# Substitutions in a minibinder against a DUF4440 protein

The target was a DUF4440 domain-containing protein from Geodermatophilaceae. Its site combined nonpolar and acidic residues from helices, strands and loops, including a proline-rich C-terminal tail.

Target sequence: MSRSHVDALNATLTQALEKNDSGLLASIYSPDARLLPPGSDPATGQGIQAYWQSVMDMGVTGGRLETVSLEERDDLAVEEGRYEMQVGSEVVDEGKYVVVHRRQPDGDWKLAIDIWNSNQSPQTPPTG

Starting binder, 63 residues with three helices: QEFSFTLRLLIRIALARIRRMRRSGFSDEEIEREVREFYDAAASKPNGEEAIREFRRRLRRLR

In silico complex, binder last:
């Protein structure tokens, strides 16, 4: 199964984080895409760029994405992967994602649904 | 008490920044300013006080 379009989109995502360029990041999503981040309502439309800008404003400067599996049928591809979010060289979050990619009328691929979940425990042990 | 994803990420980002500042030789005064920025970001959020306590705990262990 070919991954070249998925690899290109994932590379653009990490490039956008490094450049602090939420417009570039938002450009990989289709116009009707849904972003489903942890602990937030789904983001759509202009909300997708706003969400990623808020992540960048918090200090995230990069990331790594590793595709675990990909299944492609005609105009759809479902990707499961693992991610790291980075500040400089330091990993500040890591987790897993599922992304649905959809081929657009012009032949380009875009992210249509993007959901991820942190491996971090939602509970922190008390310290006295 | 559970922290929201945003609070957990803010704590980890703040600690990562302070670690880098120490390695780069920033002054105690500069580092304290960064700590205060975290306090301000966390203070108005649900469970912000507990997040500040957790941040202080982890900050001590950075040494």
């Amino acid at each position: 199964m070919s991954r070249s379009h998925v690899d290109a989109l994932n590379a653009t995502l990490t490039q956008a984080l490094e450049k602090n360029d939420s417009g570039l990041l938002a450009s990989i999503y289709s116009p009707d895409a849904r972003l489903l981040p942890p602990g937030s309502d789904p983001a759509t439309g202009q909300g997708i760029q706003a969400y990623w800008q808020s992540v960048m404003d918090m200090g995230v400067t990069g990331g790594r994405l590793e595709t675990v599996s990909l299944e492609e049928r005609d105009d759809l591809a479902v990707e499961e992967g693992r991610y790291e979010m980075q500040v400089g060289s330091e990993v500040v979050d890591e987790g897993k994602y599922v992304v649905v990619h959809r081929r657009q009328p012009d032949g380009d691929w875009k992210l249509a649904i993007d959901i991820w979940n942190s491996n971090q425990s939602p509970q922190t042990p008390p310290t006295g | 008490q559970e922290f929201s994803f945003t609070l957990r990420l803010l704590i980890r980002i703040a600690l990562a920044r302070i670690r880098r500042m120490r390695r780069s030789g920033f002054s105690d005064e500069e580092i304290e300013r960064e700590v205060r920025e975290f306090y301000d970001a966390a203070a108005s959020k649900p469970n912000g006080e507990e997040a500040i306590r957790e941040f202080r705990r982890r900050l001590r262990r950075l040494r």

All structures and binding effects described here were computed, and none was measured. Each variant was made from, and compared with, the best design so far, called the baseline.

## 1. R23K+R58Q

R23K+R58Q was predicted to be neutral, and the baseline stood. In binder helix 1, Lys23 lost arginine's salt bridge to target Glu90; in helix 3, Gln58 lost a marginal contact with target Thr124. Neither interaction appeared essential.

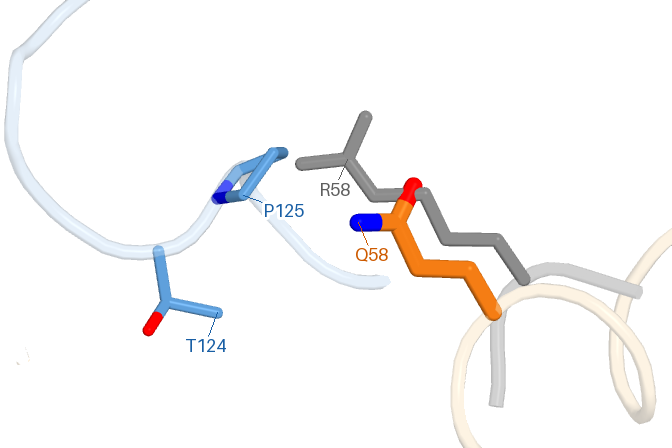
R58Q is shown near target Thr124 and Pro125, with the old side chain gray, the new one orange and target residues blue. In every panel, a dashed line is a polar contact in that particular model; the discussion ignores those that don't recur across predictions.

## 2. I13M+R57Y

I13M+R57Y ranked far worse and was discarded. Ile13, in binder helix 1, had rested against target Met58, Val87 and Val92, while Arg57 in helix 3 had grazed target Thr127. The variant could not be placed reliably, leaving the cause unresolved.

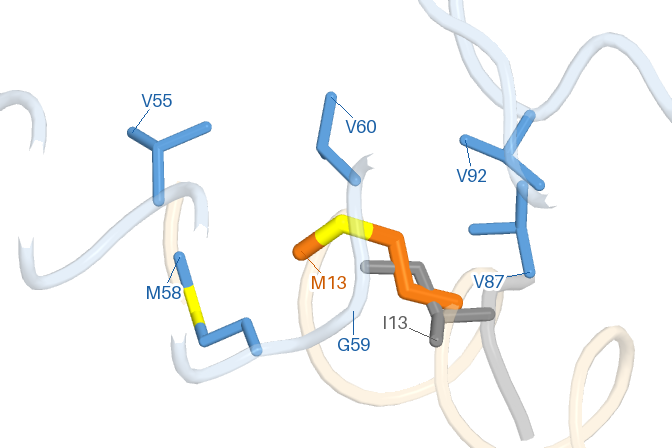
I13M is shown with target Met58, Val87 and Val92.

## 3. R8F+A16Q+R57Q

Computed binding went down with R8F+A16Q+R57Q, which was dropped. Binder Arg8 had lain against target Ser121 and Pro122, binder Ala16 against target Glu90, and binder Arg57 just within reach of target Thr127. No dependable complex emerged, and no single substitution could be blamed.

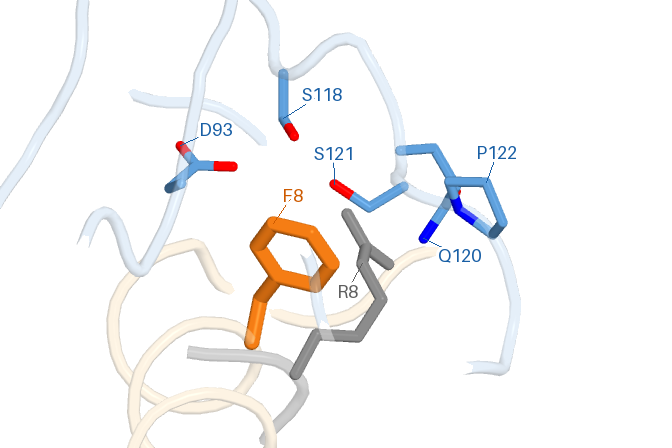
R8F is shown with target Gln120, Ser121 and Pro122.

## 4. L9I+R12Y

L9I+R12Y was predicted to be strongly deleterious and was rejected. Binder Leu9 had contacted target Met58 and Val92, while binder Arg12 had hydrogen-bonded to the target's Val92 backbone. Tyrosine may have failed to replace that bond, or β-branched isoleucine may have fitted poorly, but the new arrangement was uncertain.

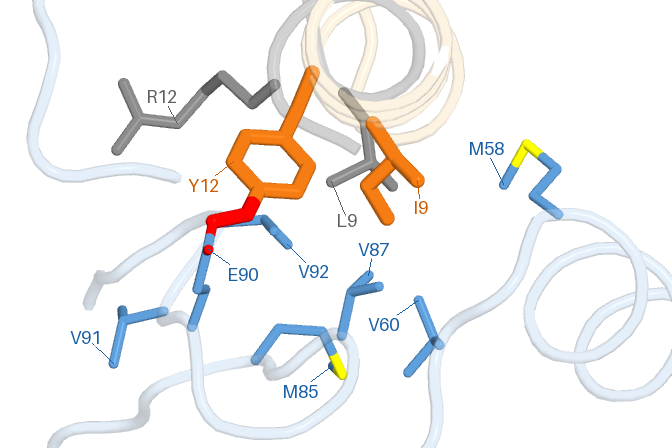
L9I+R12Y is shown with target Met58, Met85 and Val92.

## 5. R8Q

R8Q left computed binding about level, so the binder kept Arg8. Glutamine exchanged arginine's packing against target Ser121 and Pro122 for a hydrogen bond to the Ser121 backbone, suggesting that positive charge was dispensable here.

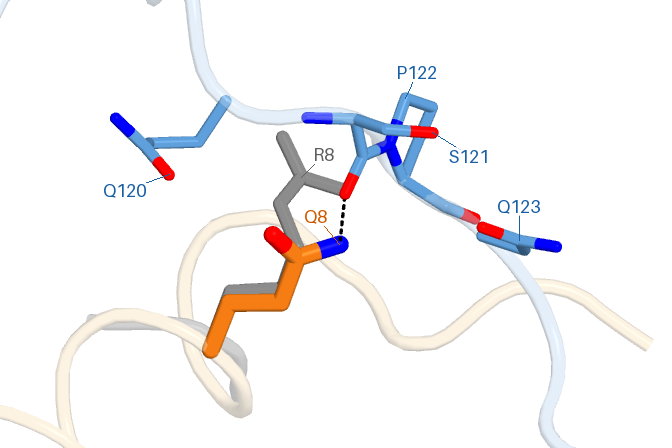
R8Q is shown with target Ser121 and Pro122.

## 6. F5W+R8H

F5W+R8H ranked worse and was set aside. Phe5, in binder helix 1, had packed against target Pro38, Asp93 and Ser118; tryptophan traded Ser118 for Met85 and hydrogen-bonded to Asp93. Binder His8 lost contact with target Ser121, as did binder Glu2 with target Pro122. A looser hold on the tail may have outweighed the new bond.

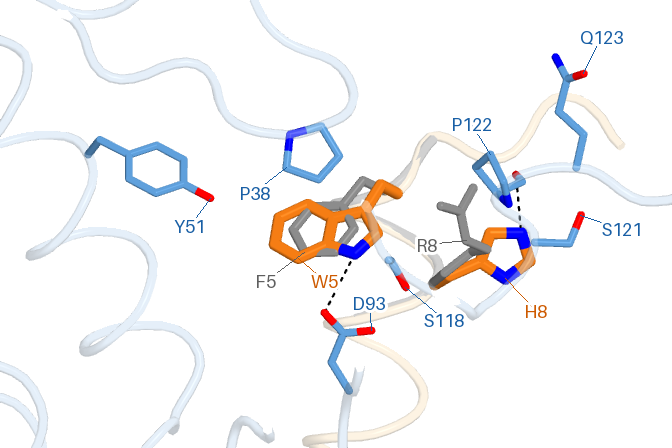
F5W+R8H is shown with target Pro38, Asp93 and Pro122.

## 7. F5S

By the model, F5S made the design less likely to bind, and it was not kept. No reliable placement was found. Serine was probably too small to replace the ring against target Pro38, Asp93 and Ser118.

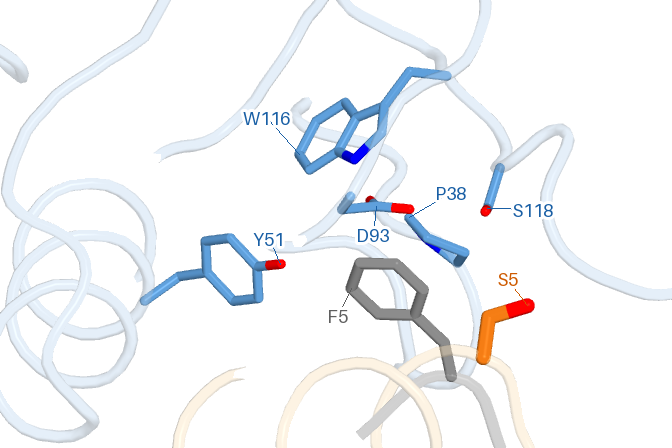
F5S is shown with target Pro38, Asp93 and Ser118.

## 8. R20Q

R20Q was predicted to be beneficial and entered the baseline. Arg20, in binder helix 1, had only brushed target Val87 and Gly88, whereas glutamine hydrogen-bonded to the Val87 backbone. The shorter side chain apparently placed its amide at a suitable distance.

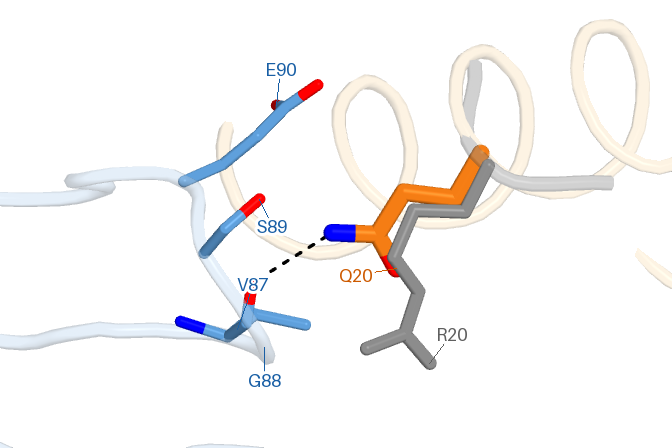
R20Q is shown with target Val87 and Gly88.

## 9. F5Y+E34A+E50D

Computed binding went up with F5Y+E34A+E50D, and all three were carried forward. Binder Tyr5 preserved the packing against target Pro38, Asp93 and Ser118 and added hydrogen bonds to target Asp93 and Trp116. Binder positions 34 (helix 2) and 50 (helix 3) had no persistent target contact before or after. The added hydroxyl was a plausible cause, although it was never tested alone.

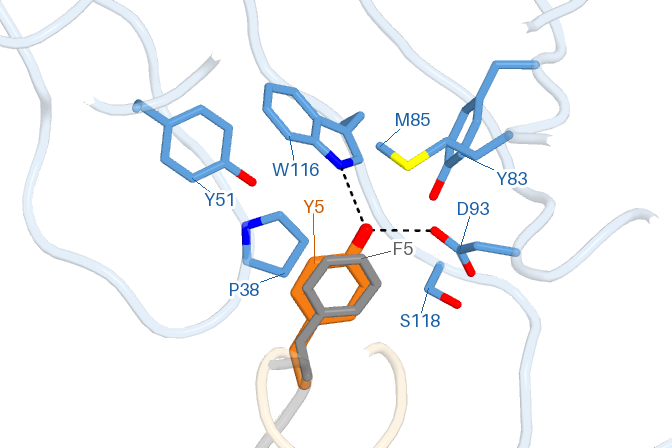
F5Y is shown with target Pro38, Asp93 and Trp116.

## 10. R17Y

R17Y was predicted to be deleterious and was discarded. Arg17, in binder helix 1, had made no lasting target contact, and tyrosine only skimmed target Val87. The contacts did not explain the decline.

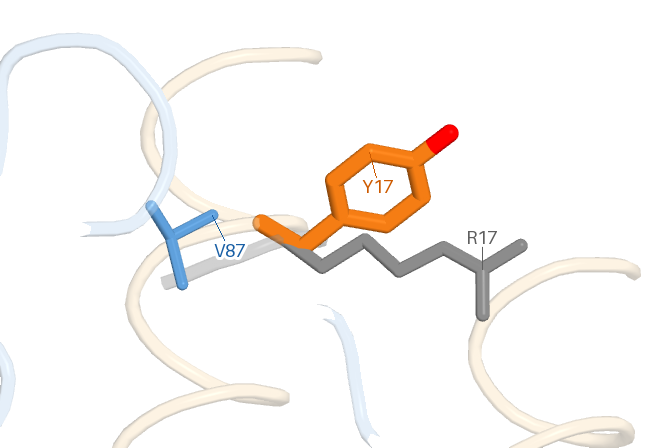
R17Y is shown with target Val87.

## 11. I13A

I13A ranked better and became the baseline. Binder Ile13 had contacted target Met58, Gly59, Val87 and Val92, of which alanine kept only Met58; binder Leu9 also lost target Val92. More contact was therefore not always better. A small, helix-favoring residue may have let helix 1 sit more comfortably, though the contacts did not establish this.

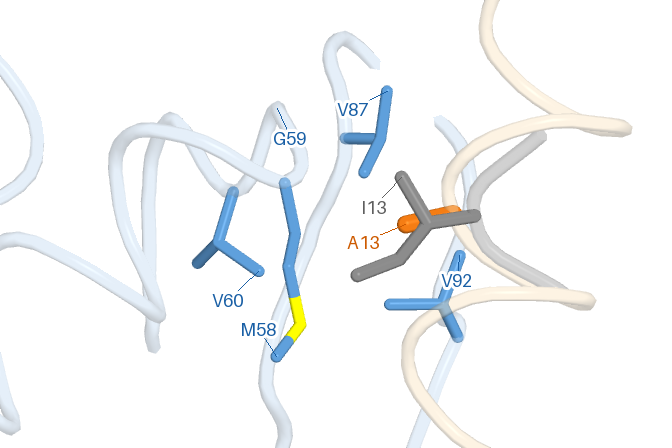
I13A is shown with target Met58, Val87 and Val92.

## 12. A16N+R57K

Computed binding went down sharply with A16N+R57K, which was rejected. Binder Ala16 had fitted against target Val87 and Glu90, whereas asparagine met Val87 and Val92. Binder position 57 merely shifted a glancing contact from target Thr127 to Gly128. Asparagine's greater size, polarity and low helix propensity offered the likelier, though unproven, explanation.

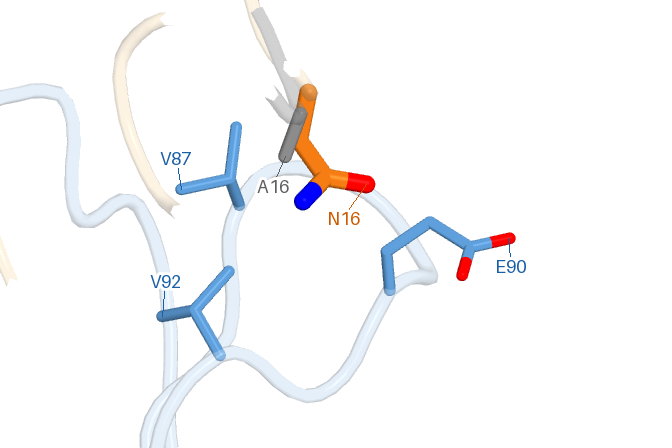
A16N is shown with target Val87, Glu90 and Val92.

## 13. R17K+A41M

With R17K+A41M the design was more likely to bind, by the model, and both were retained. Binder Lys17 grazed target Val87, as arginine had. In binder helix 2, Met41 reached target Asp57 and Met58, where alanine had made no stable contact. This added packing probably contributed, but the substitutions were not separated.

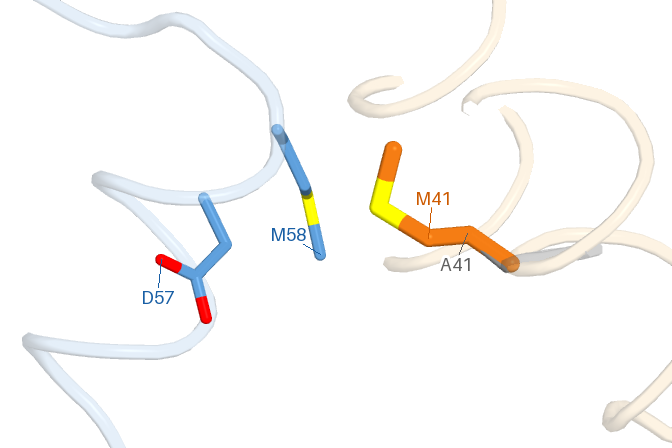
A41M is shown with target Asp57 and Met58.

## 14. E2N

E2N ranked about the same and was not adopted. Glu2, in the binder's N-terminal loop, had leaned on target Pro122 and Gln123, which asparagine scarcely reached. That packing seemed to matter little.

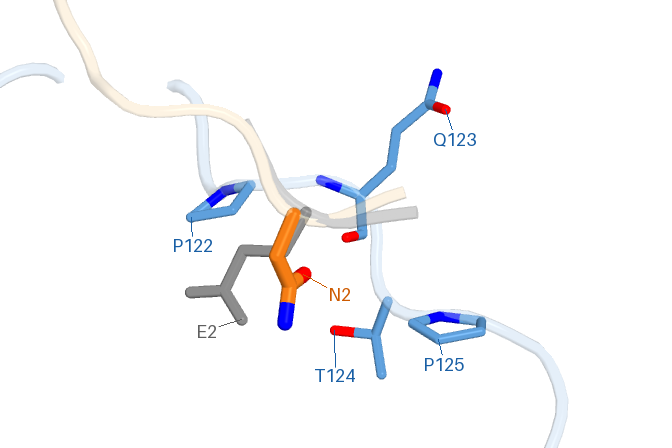
E2N is shown with target Pro122 and Gln123.

## 15. Y5H+R19K

Y5H+R19K ranked worse, leaving the baseline unchanged. Binder Lys19 preserved arginine's salt bridge to target Glu90. Binder His5 still touched target Pro38 and hydrogen-bonded to Asp93, but lost the Trp116 bond and the packing against Asp93 and Ser118. Binder Leu9 also lost target Met85. The smaller ring was the more probable cause.

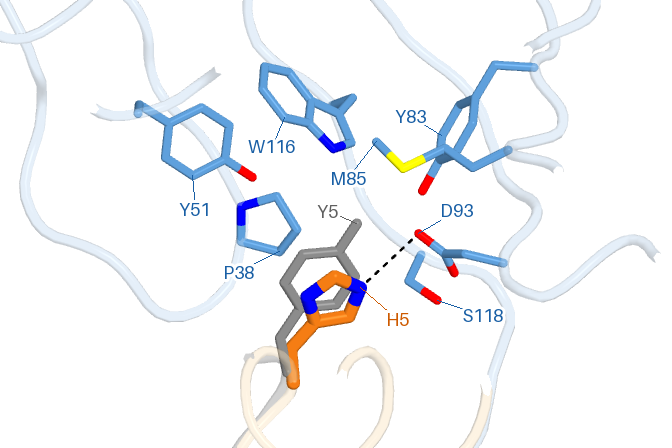
Y5H is shown with target Pro38, Asp93 and Trp116.

## 16. Y5V+L10Y+A13D

Y5V+L10Y+A13D was predicted to be strongly deleterious and was dropped. No trustworthy complex was obtained. Valine lacked the hydroxyl that had bonded to target Asp93 and Trp116, while a bulky ring and a charge replaced binder Leu10 and Ala13 beside nonpolar target Met58. Any of these could have done harm.

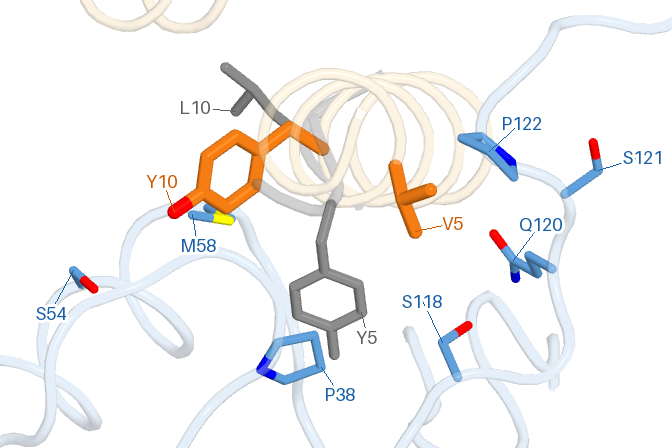
Y5V+L10Y is shown overlaid on the baseline's pose, with target Pro38, Met58 and Ser118.

## 17. R8Y+A16E+R57K

R8Y+A16E+R57K ranked far worse and was rejected. Binder Glu16 brought a negative charge close to target Glu90, suggesting repulsion. Binder Tyr8 left target Ser121 and Pro122 for Gln120 and Pro126, and binder Lys57 had no lasting contact. The binder's first three residues also lost contacts with the target's tail. New interactions, of binder Gln20 with target Val87 and binder Arg58 with target Pro126, apparently did not compensate.

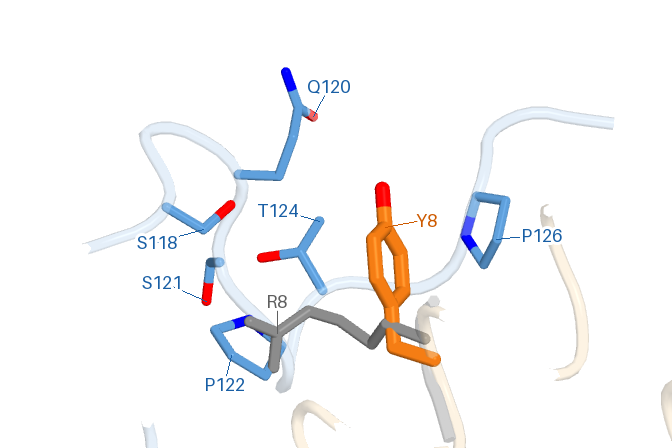
R8Y is shown with target Gln120, Ser121, Pro122 and Pro126.

## The resulting design

Variant 13 was the best overall. It carried F5Y+I13A+R17K+R20Q+E34A+A41M+E50D, ranked far better than the start and had a confidently predicted interface.

Final sequence: QEFSYTLRLLIRAALAKIRQMRRSGFSDEEIERAVREFYDMAASKPNGEDAIREFRRRLRRLR

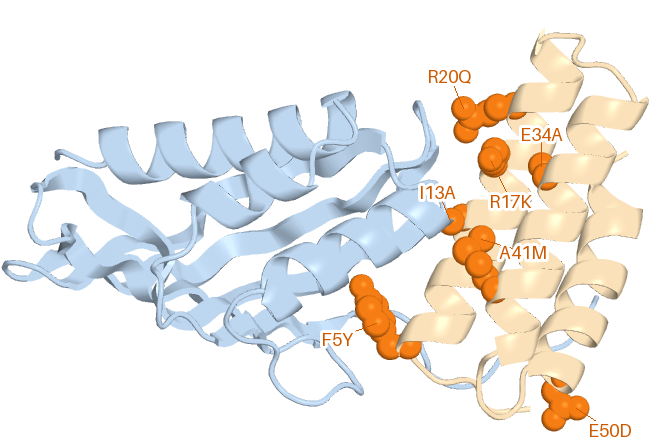
The final complex is shown with the target pale blue, the binder pale orange and side chains that differ from the start as orange spheres.

## What the target wants from a binder

The predictions favored an interface carried by binder helix 1. Tyrosine suited position 5, combining ring packing with hydrogen bonds to target Asp93 and Trp116. Nonpolar binder residues Leu9, Leu10 and Ala13, joined by Met41 from helix 2, surrounded target Met58, and small Ala16 fitted against target Val87 and Glu90.

Polar groups complemented this packing. Binder Arg12 and Gln20 bonded to the target backbone at Val92 and Val87, and a positive residue at binder position 19 paired with target Glu90. Binder Arg8 and the backbone of Gln1 and Phe3 held the target's tail.

The predictions disfavored serine at binder position 5 and tyrosine at 17, and preferred alanine to isoleucine at 13. Other warnings came only from combined substitutions: tryptophan, histidine or valine at 5, rings at 8, 10 or 12, methionine or aspartate at 13, and larger polar or acidic residues at 16. Every change at 16 also came with a replacement of binder Arg57, so the predictions supported keeping both Ala16 and Arg57.